The target is a zinc- or iron-chelating domain-containing protein from Desulfacinum hydrothermale, possibly a single domain of it, with this sequence: MEEESSSFRHPLSDGRWRNFFAGAERILPREVQAELRAHARSIRRAVEELDPWMEALCADTCPDCRDPCCTAGGIFYNLADMLYLLALEQAPPPGQTRTRTGEPCRYLGPGGCALARIQRPYVCVWFLCEPQAQRLSEEPGRVQRRVVELYLRIRRHRLALLEAVGPYRPILEDL

The starting design is a 64-residue minibinder: MKFTSFEELEEFIKENYPEEFEKLKKYANEDDDDDLKLILQAIMILFNSDDFEEALDFLEKIIK

Modelled complex:
Amino acid sequence: MEEESSSFRHPLSDGRWRNFFAGAERILPREVQAELRAHARSIRRAVEELDPWMEALCADTCPDCRDPCCTAGGIFYNLADMLYLLALEQAPPPGQTRTRTGEPCRYLGPGGCALARIQRPYVCVWFLCEPQAQRLSEEPGRVQRRVVELYLRIRRHRLALLEAVGPYRPILEDL
Amino acid sequence: MKFTSFEELEEFIKENYPEEFEKLKKYANEDDDDDLKLILQAIMILFNSDDFEEALDFLEKIIK
């Protein structure tokens, strides 16, 4: 059996997705899982603070978009995303963004993304298309700086998730 | 001055600020995918109100 990518940047079957969460809960010590939960709570709070701004940016663009970013084939939950979801203290989404290469994201619904922002892959939280970036550029500099502060706060906690599982990463990536 | 893509911004920084670009690459952590693109997105946001050097200075204060 070929070794899979260590980043989870690829399609996964729902079975493989479920095996990750069950396996991670079995493998990771209680103390590590508690540490992950603390970081996930901080990430969640930062995403919740971003959400009103991101909803305003999306309100005029996403419903009418002819080329939704969710149809791009390169967006996946990665290991940091999956550790965050493991620790988020709610059921994770039912699977990876897609089970086969080339498919649009399964979470793309009629009104845009069907996921709450706190459950999206992180790239879907921070990425701004050109119309959205233009709209943000019209806000005061303090808003732009706050958005960047929140992006980098989330980044810091994501890197801490990866560090906290450090010695277990090879086992987790093989699940 | 606004950039329409990550590739355009990346080319601008590489050409005009090559040492700073190498520093940005060092901040990027390969353990998390797309980390350099996140950093470039942050620069693009800040570059609207600030020049590049001011944007980089702000980012450096909070990324560490």

The site is mostly helical. On the target, Trp126, Leu128, Val148, Tyr151 and Leu152 offer a hydrophobic surface, bordered by arginines including Arg9, Arg155, Arg158 and Arg169. The binder lays its third and fourth helices against this surface and turns an acidic loop toward the arginines. All structures and binding outcomes here are computed predictions, and none comes from an experiment.

Each mutant is made from the working design, the best binder so far, and compared with it. Mutations always refer to binder positions.

## Mutant 1: position 38

L38I is predicted to be tolerated, with no gain, and is not kept. Leu38, on the third helix, touches target Tyr122, Trp126, Tyr151 and Arg155. Isoleucine branches closer to the backbone and reaches only Tyr122 and Trp126, which suggests that the other contacts are dispensable here.

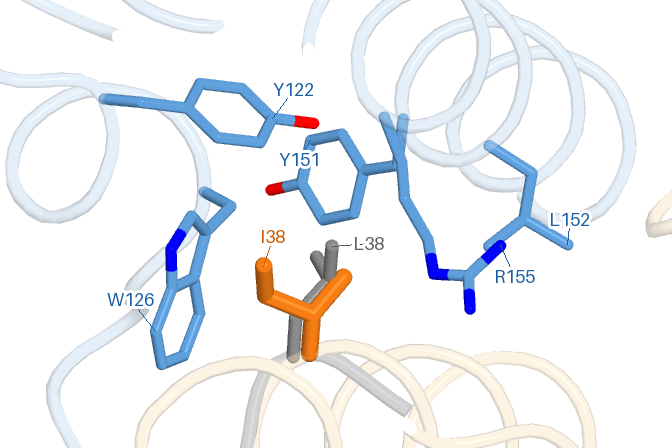
L38I beside target Tyr122, Trp126, Tyr151 and Arg155, with the old side chain gray, the new one orange and target residues blue. Dashes in these pictures mark polar contacts in a single prediction; the description keeps to bonds found in a majority of the models.

## Mutant 2: positions 4, 33, 38 and 63

With T4N, D33E, L38M and I63L, predicted affinity is lower. Asn4 nearly loses the contact threonine made with target Glu130. Glu33 gives up aspartate's salt bridge to target Arg9 and hydrogen bond to Asn78, bonding to Ser7 instead. Met38 adds target Leu152, and Leu63 keeps the old contacts. The polar losses may be responsible, but no mutation is isolated.

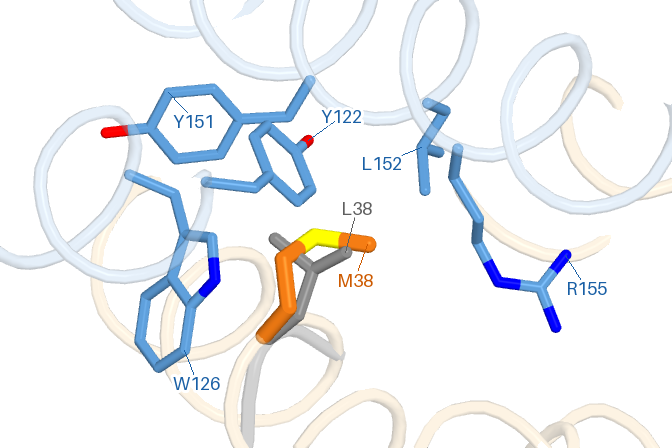
L38M among target Tyr122, Trp126, Tyr151, Leu152 and Arg155.

## Mutant 3: positions 37, 41, 45 and 58

K37Y, Q41A, I45F and F58M together are predicted to be severely damaging. Tyr37 stays against target Trp126, but Ala41 cannot replace glutamine's hydrogen bond to the backbone of target Leu128. Phe45 reaches target Ala133 while losing Gln144 and Tyr151. Met58 only grazes target Arg145 and leaves Glu149. The fit of both helices probably suffers.

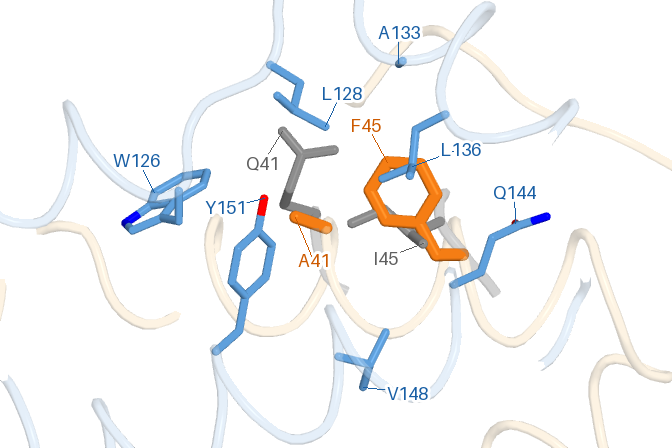
I45F and Q41A near target Trp126, Leu128, Ala133, Gln144 and Tyr151.

## Mutant 4: position 33

D33S leaves predicted affinity about unchanged and is set aside. In the acidic loop, serine replaces the salt bridge to target Arg9 with a hydrogen bond and loses the bond to Asn78. A negative charge seems optional here, perhaps because water competes for so exposed a pairing.

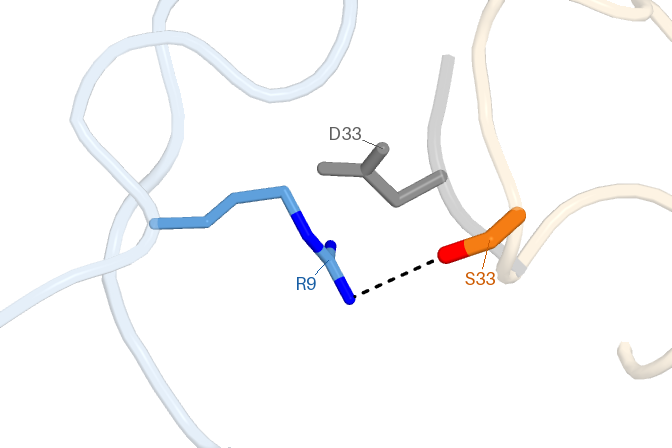
D33S beside target Arg9, with the old binder laid onto the new pose.

## Mutant 5: position 32

For D32G, the predicted effect is negative. Asp32 forms a salt bridge with target Arg158 and a hydrogen bond with Asn78, whereas glycine makes no lasting contact. The Asn78 bond also vanishes in mutants 1 and 4 at no predicted cost, so the lost charge or glycine's added flexibility is the likelier cause.

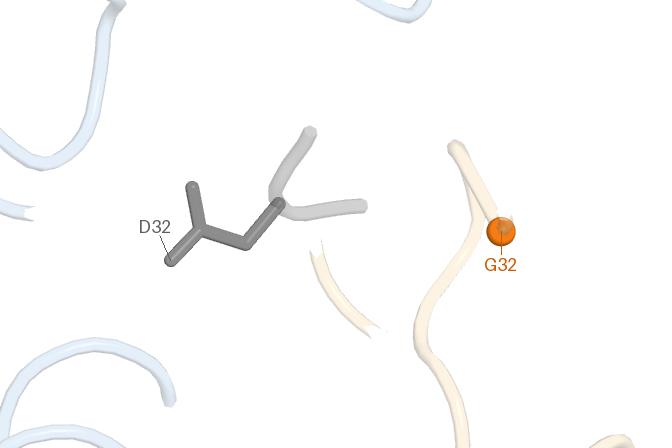
D32G, with the old binder laid onto the new pose and no target residue close enough to draw.

## Mutant 6: positions 31, 32, 35 and 62

The combination of D31N, D32W, D35T and I62F scores far below the working design. The binder can no longer be placed reliably, so its new contacts are unknown. The three aspartates formed salt bridges with target Arg169, Arg158 and Arg155, respectively, and Ile62 lay against target Val148, Glu149 and Leu152. Removing so much complementary charge is a plausible cause, though the added aromatic bulk may contribute.

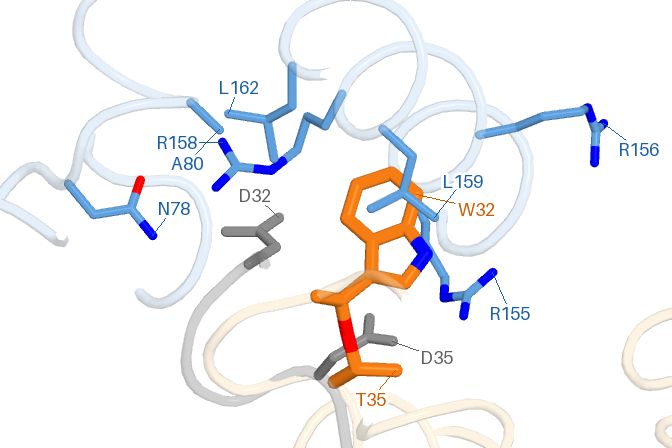
D32W and D35T near target Asn78, Arg155 and Arg158, with the mutant laid onto the earlier design's pose.

## Mutant 7: positions 33, 41, 42 and 48

D33S, Q41K, A42V and N48Q are expected to hurt greatly. Ser33 is now almost clear of target Arg9, and Gln48 retains the contact with Ser137. Lys41 loses the hydrogen bond to the backbone of target Leu128. Val42 adds target Tyr151 and Leu152 to alanine's Val148 contact, but may crowd the interface. Since D33S alone is tolerated in the prediction, suspicion falls on the third helix.

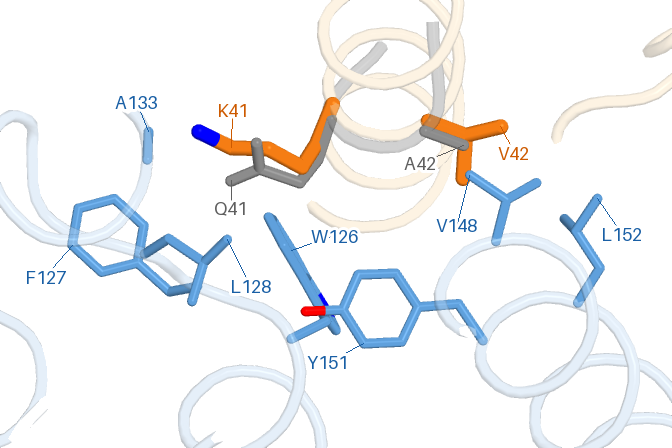
Q41K and A42V facing target Trp126, Leu128, Val148, Tyr151 and Leu152.

## Mutant 8: positions 27, 35, 38 and 59

Predicted affinity is much lower with Y27Q, D35K, L38M and L59V, and the binding position becomes uncertain. Previously, Tyr27's backbone, Asp35 and Leu38 all met target Arg155, while Leu59 touched Leu152. D35K puts a positive charge where a salt bridge to that arginine stood. Repulsion is a reasonable, unproven explanation.

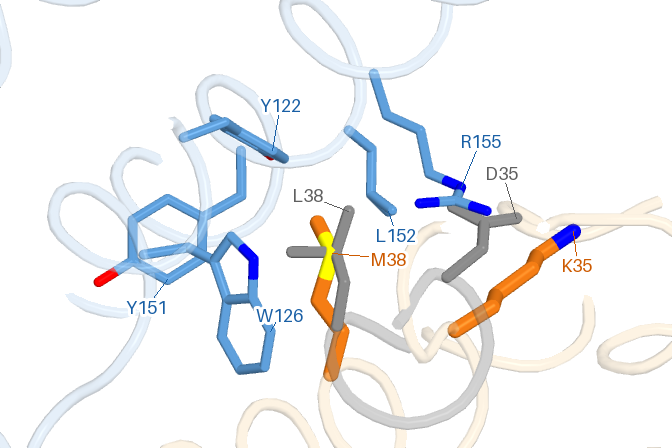
L38M and D35K near target Trp126, Tyr151, Leu152 and Arg155.

## Mutant 9: position 6

F6I is predicted to be advantageous, and this mutant becomes the working design. Phe6, on the first helix, touches target Trp126 and Phe127; the smaller isoleucine keeps only Trp126. Elsewhere, binder Asn48 gains a hydrogen bond to target Gln144, and Met1 meets target Ala133 and Gln134 as Lys2 loses its hydrogen bonds. The binder may settle more comfortably, but the local contacts do not explain the result.

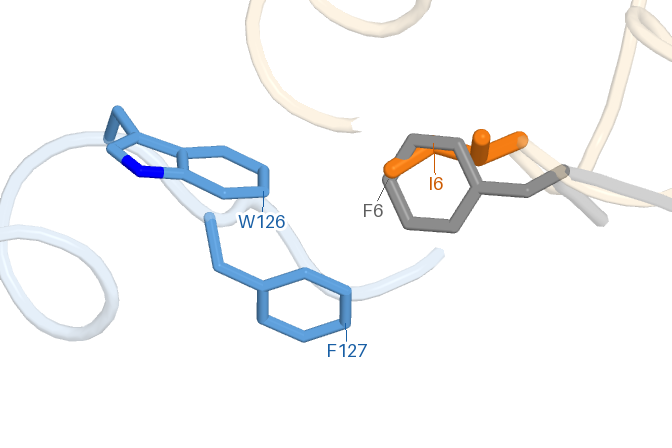
F6I beside target Trp126 and Phe127.

## Mutant 10: positions 31, 33, 38 and 59

The mutant carrying D31E, D33Y, L38M and L59Y scores below the working design. Glu31 keeps the salt bridge to target Arg169, and Met38 keeps leucine's partners. Tyr33 loses the Arg9 salt bridge but hydrogen-bonds to the backbone of target Phe76. Tyr59 loses leucine's contact with target Leu152 and finds no substitute, perhaps because its ring fits poorly there.

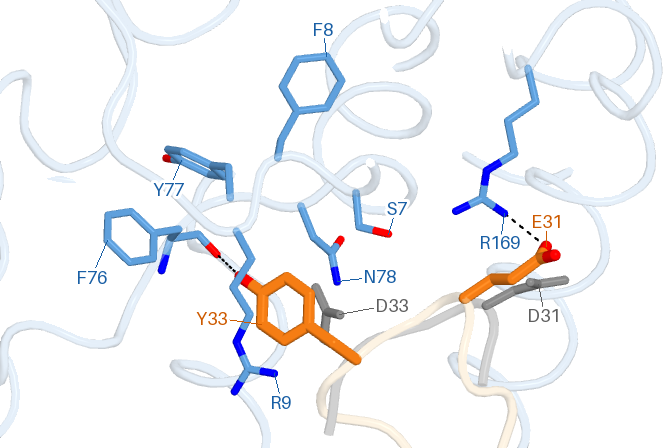
D33Y and D31E near target Arg9, Phe76, Asn78 and Arg169.

## Mutant 11: positions 1, 29, 34 and 48

M1A, N29I, D34N and N48R have a negative predicted effect. Ala1 loses methionine's contacts with target Ala133 and Gln134, while Ile29 stays against Leu159. Asn34 cannot keep the salt bridge that Asp34 makes with target Arg9 in the working design. Arg48 still touches target Ser137 but drops the hydrogen bond to Gln144. These losses may add up.

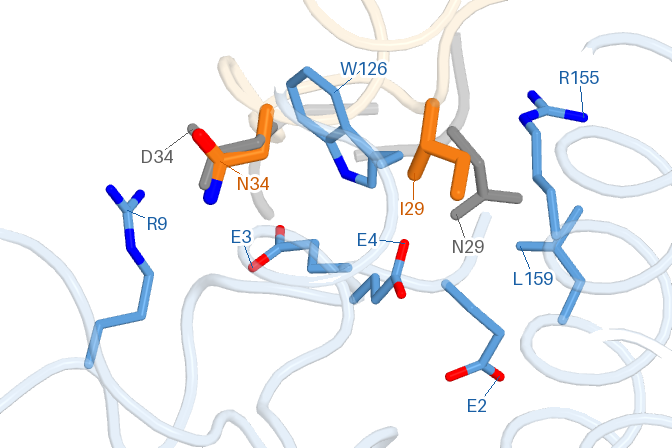
N29I and D34N near target Arg9, Trp126, Arg155 and Leu159.

## Mutant 12: positions 9, 33, 48 and 59

With L9F, D33E, N48W and L59V, predicted affinity is higher, and all four enter the working design. Binder position 9 has no stable target contact before or after. Glu33 touches target Arg9 without aspartate's polar bonds, and Val59 still meets Leu152. Trp48, on the third helix, trades asparagine's hydrogen bond for broad contact with target Ala133, Leu136, Ser137 and Gln144. Covering this partly nonpolar patch is the likeliest benefit, although it is not tested alone.

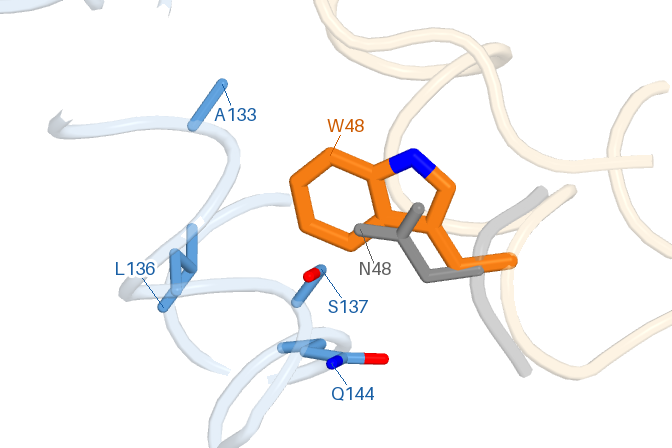
N48W against target Ala133, Leu136, Ser137 and Gln144.

## Mutant 13: positions 38, 46, 48 and 63

L38M, L46A, W48N and I63L are expected to hurt. Asn48 recovers its hydrogen bond to target Gln144 but uncovers Ala133 and Leu136. Ala46 leaves target Arg145 and hardly reaches Val148. Met38 exchanges target Tyr151 for Leu152, which Leu63 no longer touches. The result fits a role for Trp48, though the other losses could also account for it.

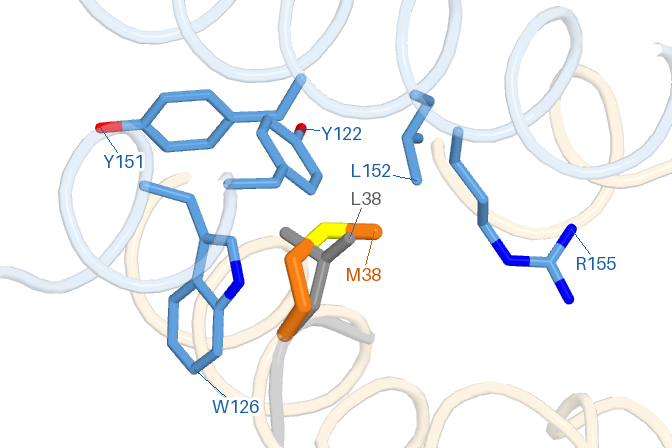
L38M near target Trp126, Tyr151, Leu152 and Arg155.

## Mutant 14: position 31

D31E scores level with the working design and is not adopted. Both acids form a salt bridge with target Arg169. The loop and the flexible arginine can apparently accommodate an extra methylene group.

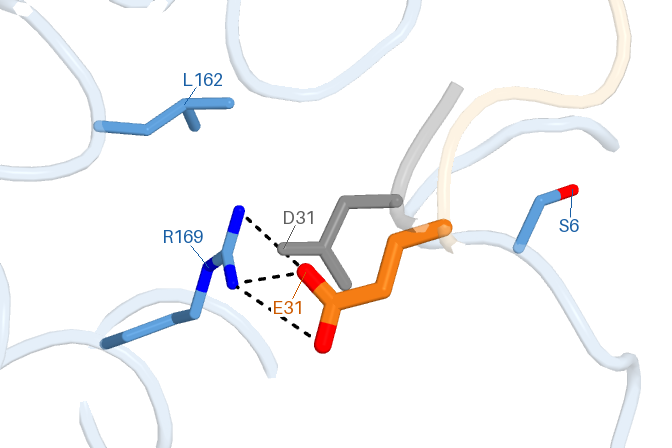
D31E beside target Ser6, Leu162 and Arg169.

## Mutant 15: positions 2, 39, 62 and 63

The predicted effect of K2A, I39V, I62S and I63A is strongly negative. Ala2 loses lysine's hydrogen bond to target Ser137, while Val39 makes fuller contact with Arg155. On the fourth helix, Ser62 and Ala63 give up most of the isoleucines' contact with target Leu152 and Arg155, and the backbone hydrogen bond from position 62 to target Arg156 disappears. The binder shifts, suggesting that these hydrophobic side chains help hold it in place.

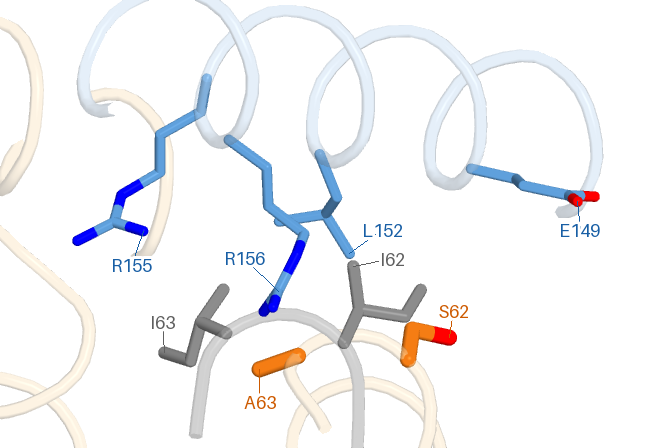
I62S and I63A near target Leu152, Arg155 and Arg156.

## Mutant 16: positions 31, 33, 46 and 63

D31E, E33M, L46K and I63V are predicted to be tolerated, so the working design stands. Glu31 keeps target Arg169, Met33 keeps Arg9, and Val63 keeps Leu152 and Arg155. Lys46 brings a positive charge close to target Arg145, yet still touches Val148. Its hydrocarbon stem may stand in for leucine well enough.

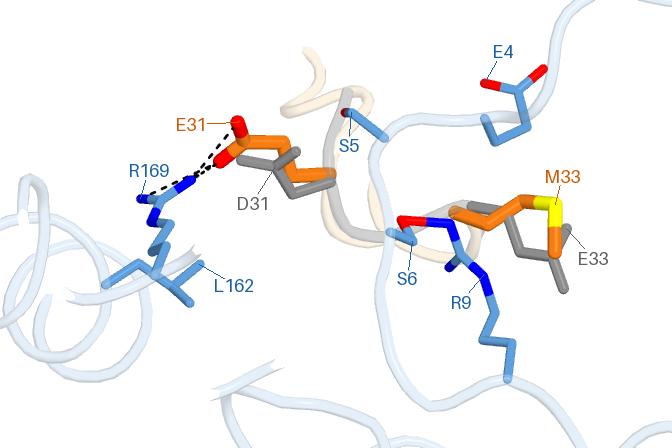
D31E and E33M near target Arg9, Leu162 and Arg169.

## Mutant 17: position 38

L38M alone makes little difference to predicted affinity and is not retained. Methionine keeps target Trp126 and Arg155 and swaps Tyr151 for Leu152, which binder Ala42 stops touching. This suggests that the other mutations caused the predicted losses in earlier mutants containing L38M.

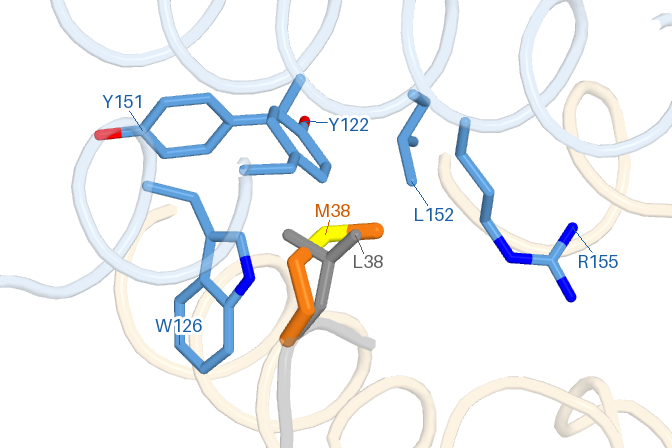
L38M with target Trp126, Tyr151, Leu152 and Arg155.

## Mutant 18: positions 2, 33, 59 and 63

K2F, E33I, V59L and I63F are predicted to be highly damaging. Phe2 touches target Gln134 instead of bonding to Ser137, and Ile33 remains against Arg9. Leu59 only brushes target Leu152, while Phe63 loses both Leu152 and Arg155. As in mutant 15, the fourth helix loses contact, here possibly because a rigid ring cannot take isoleucine's place.

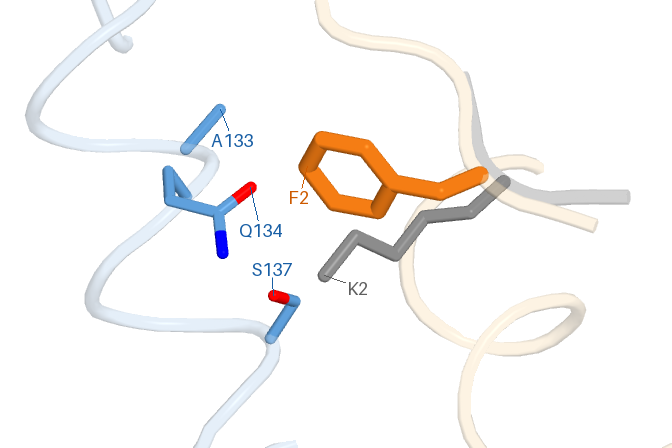
K2F near target Ala133, Gln134 and Ser137.

## The resulting design

The best design is mutant 12, carrying F6I, L9F, D33E, N48W and L59V. Its predicted affinity is far higher than that of the start, and its interface is modelled with confidence. Its sequence is: MKFTSIEEFEEFIKENYPEEFEKLKKYANEDDEDDLKLILQAIMILFWSDDFEEALDFVEKIIK

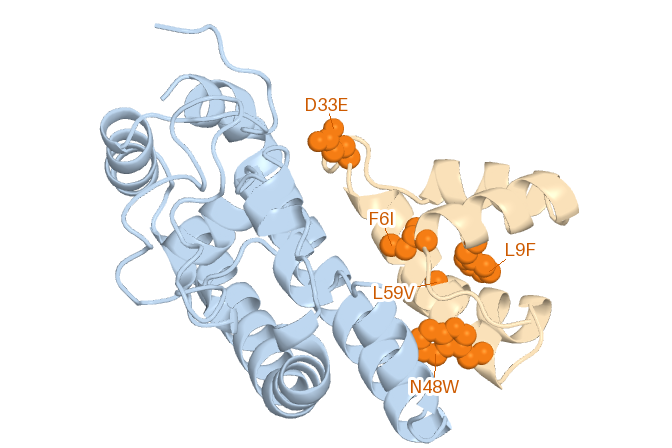
The final complex, with the target pale blue, the binder pale orange and side chains that differ from the start as orange spheres.

## What the target wants

The predictions favor a hydrophobic face on the binder's third and fourth helices, although most evidence comes from combined mutations. Position 38 accepts leucine, isoleucine or methionine against target Trp126. Binder Gln41 hydrogen-bonds to the target backbone, while Ala42, Ile45 and Phe58 surround target Val148. A broad ring at 48 covers target Ala133 and Leu136. Aliphatic side chains at 59, 62 and 63 suit target Leu152, and isoleucine is preferred to phenylalanine at 6.

Acidic residues at binder positions 31 and 35 complement target Arg169 and Arg155. Asp32 is also worth keeping, although it has no stable target contact in the final model, whereas position 33 appears permissive. The predictions argue against glycine at 32, stripping or reversing the negative charge around the loop, replacing Gln41, and putting very small or aromatic side chains at 62 and 63.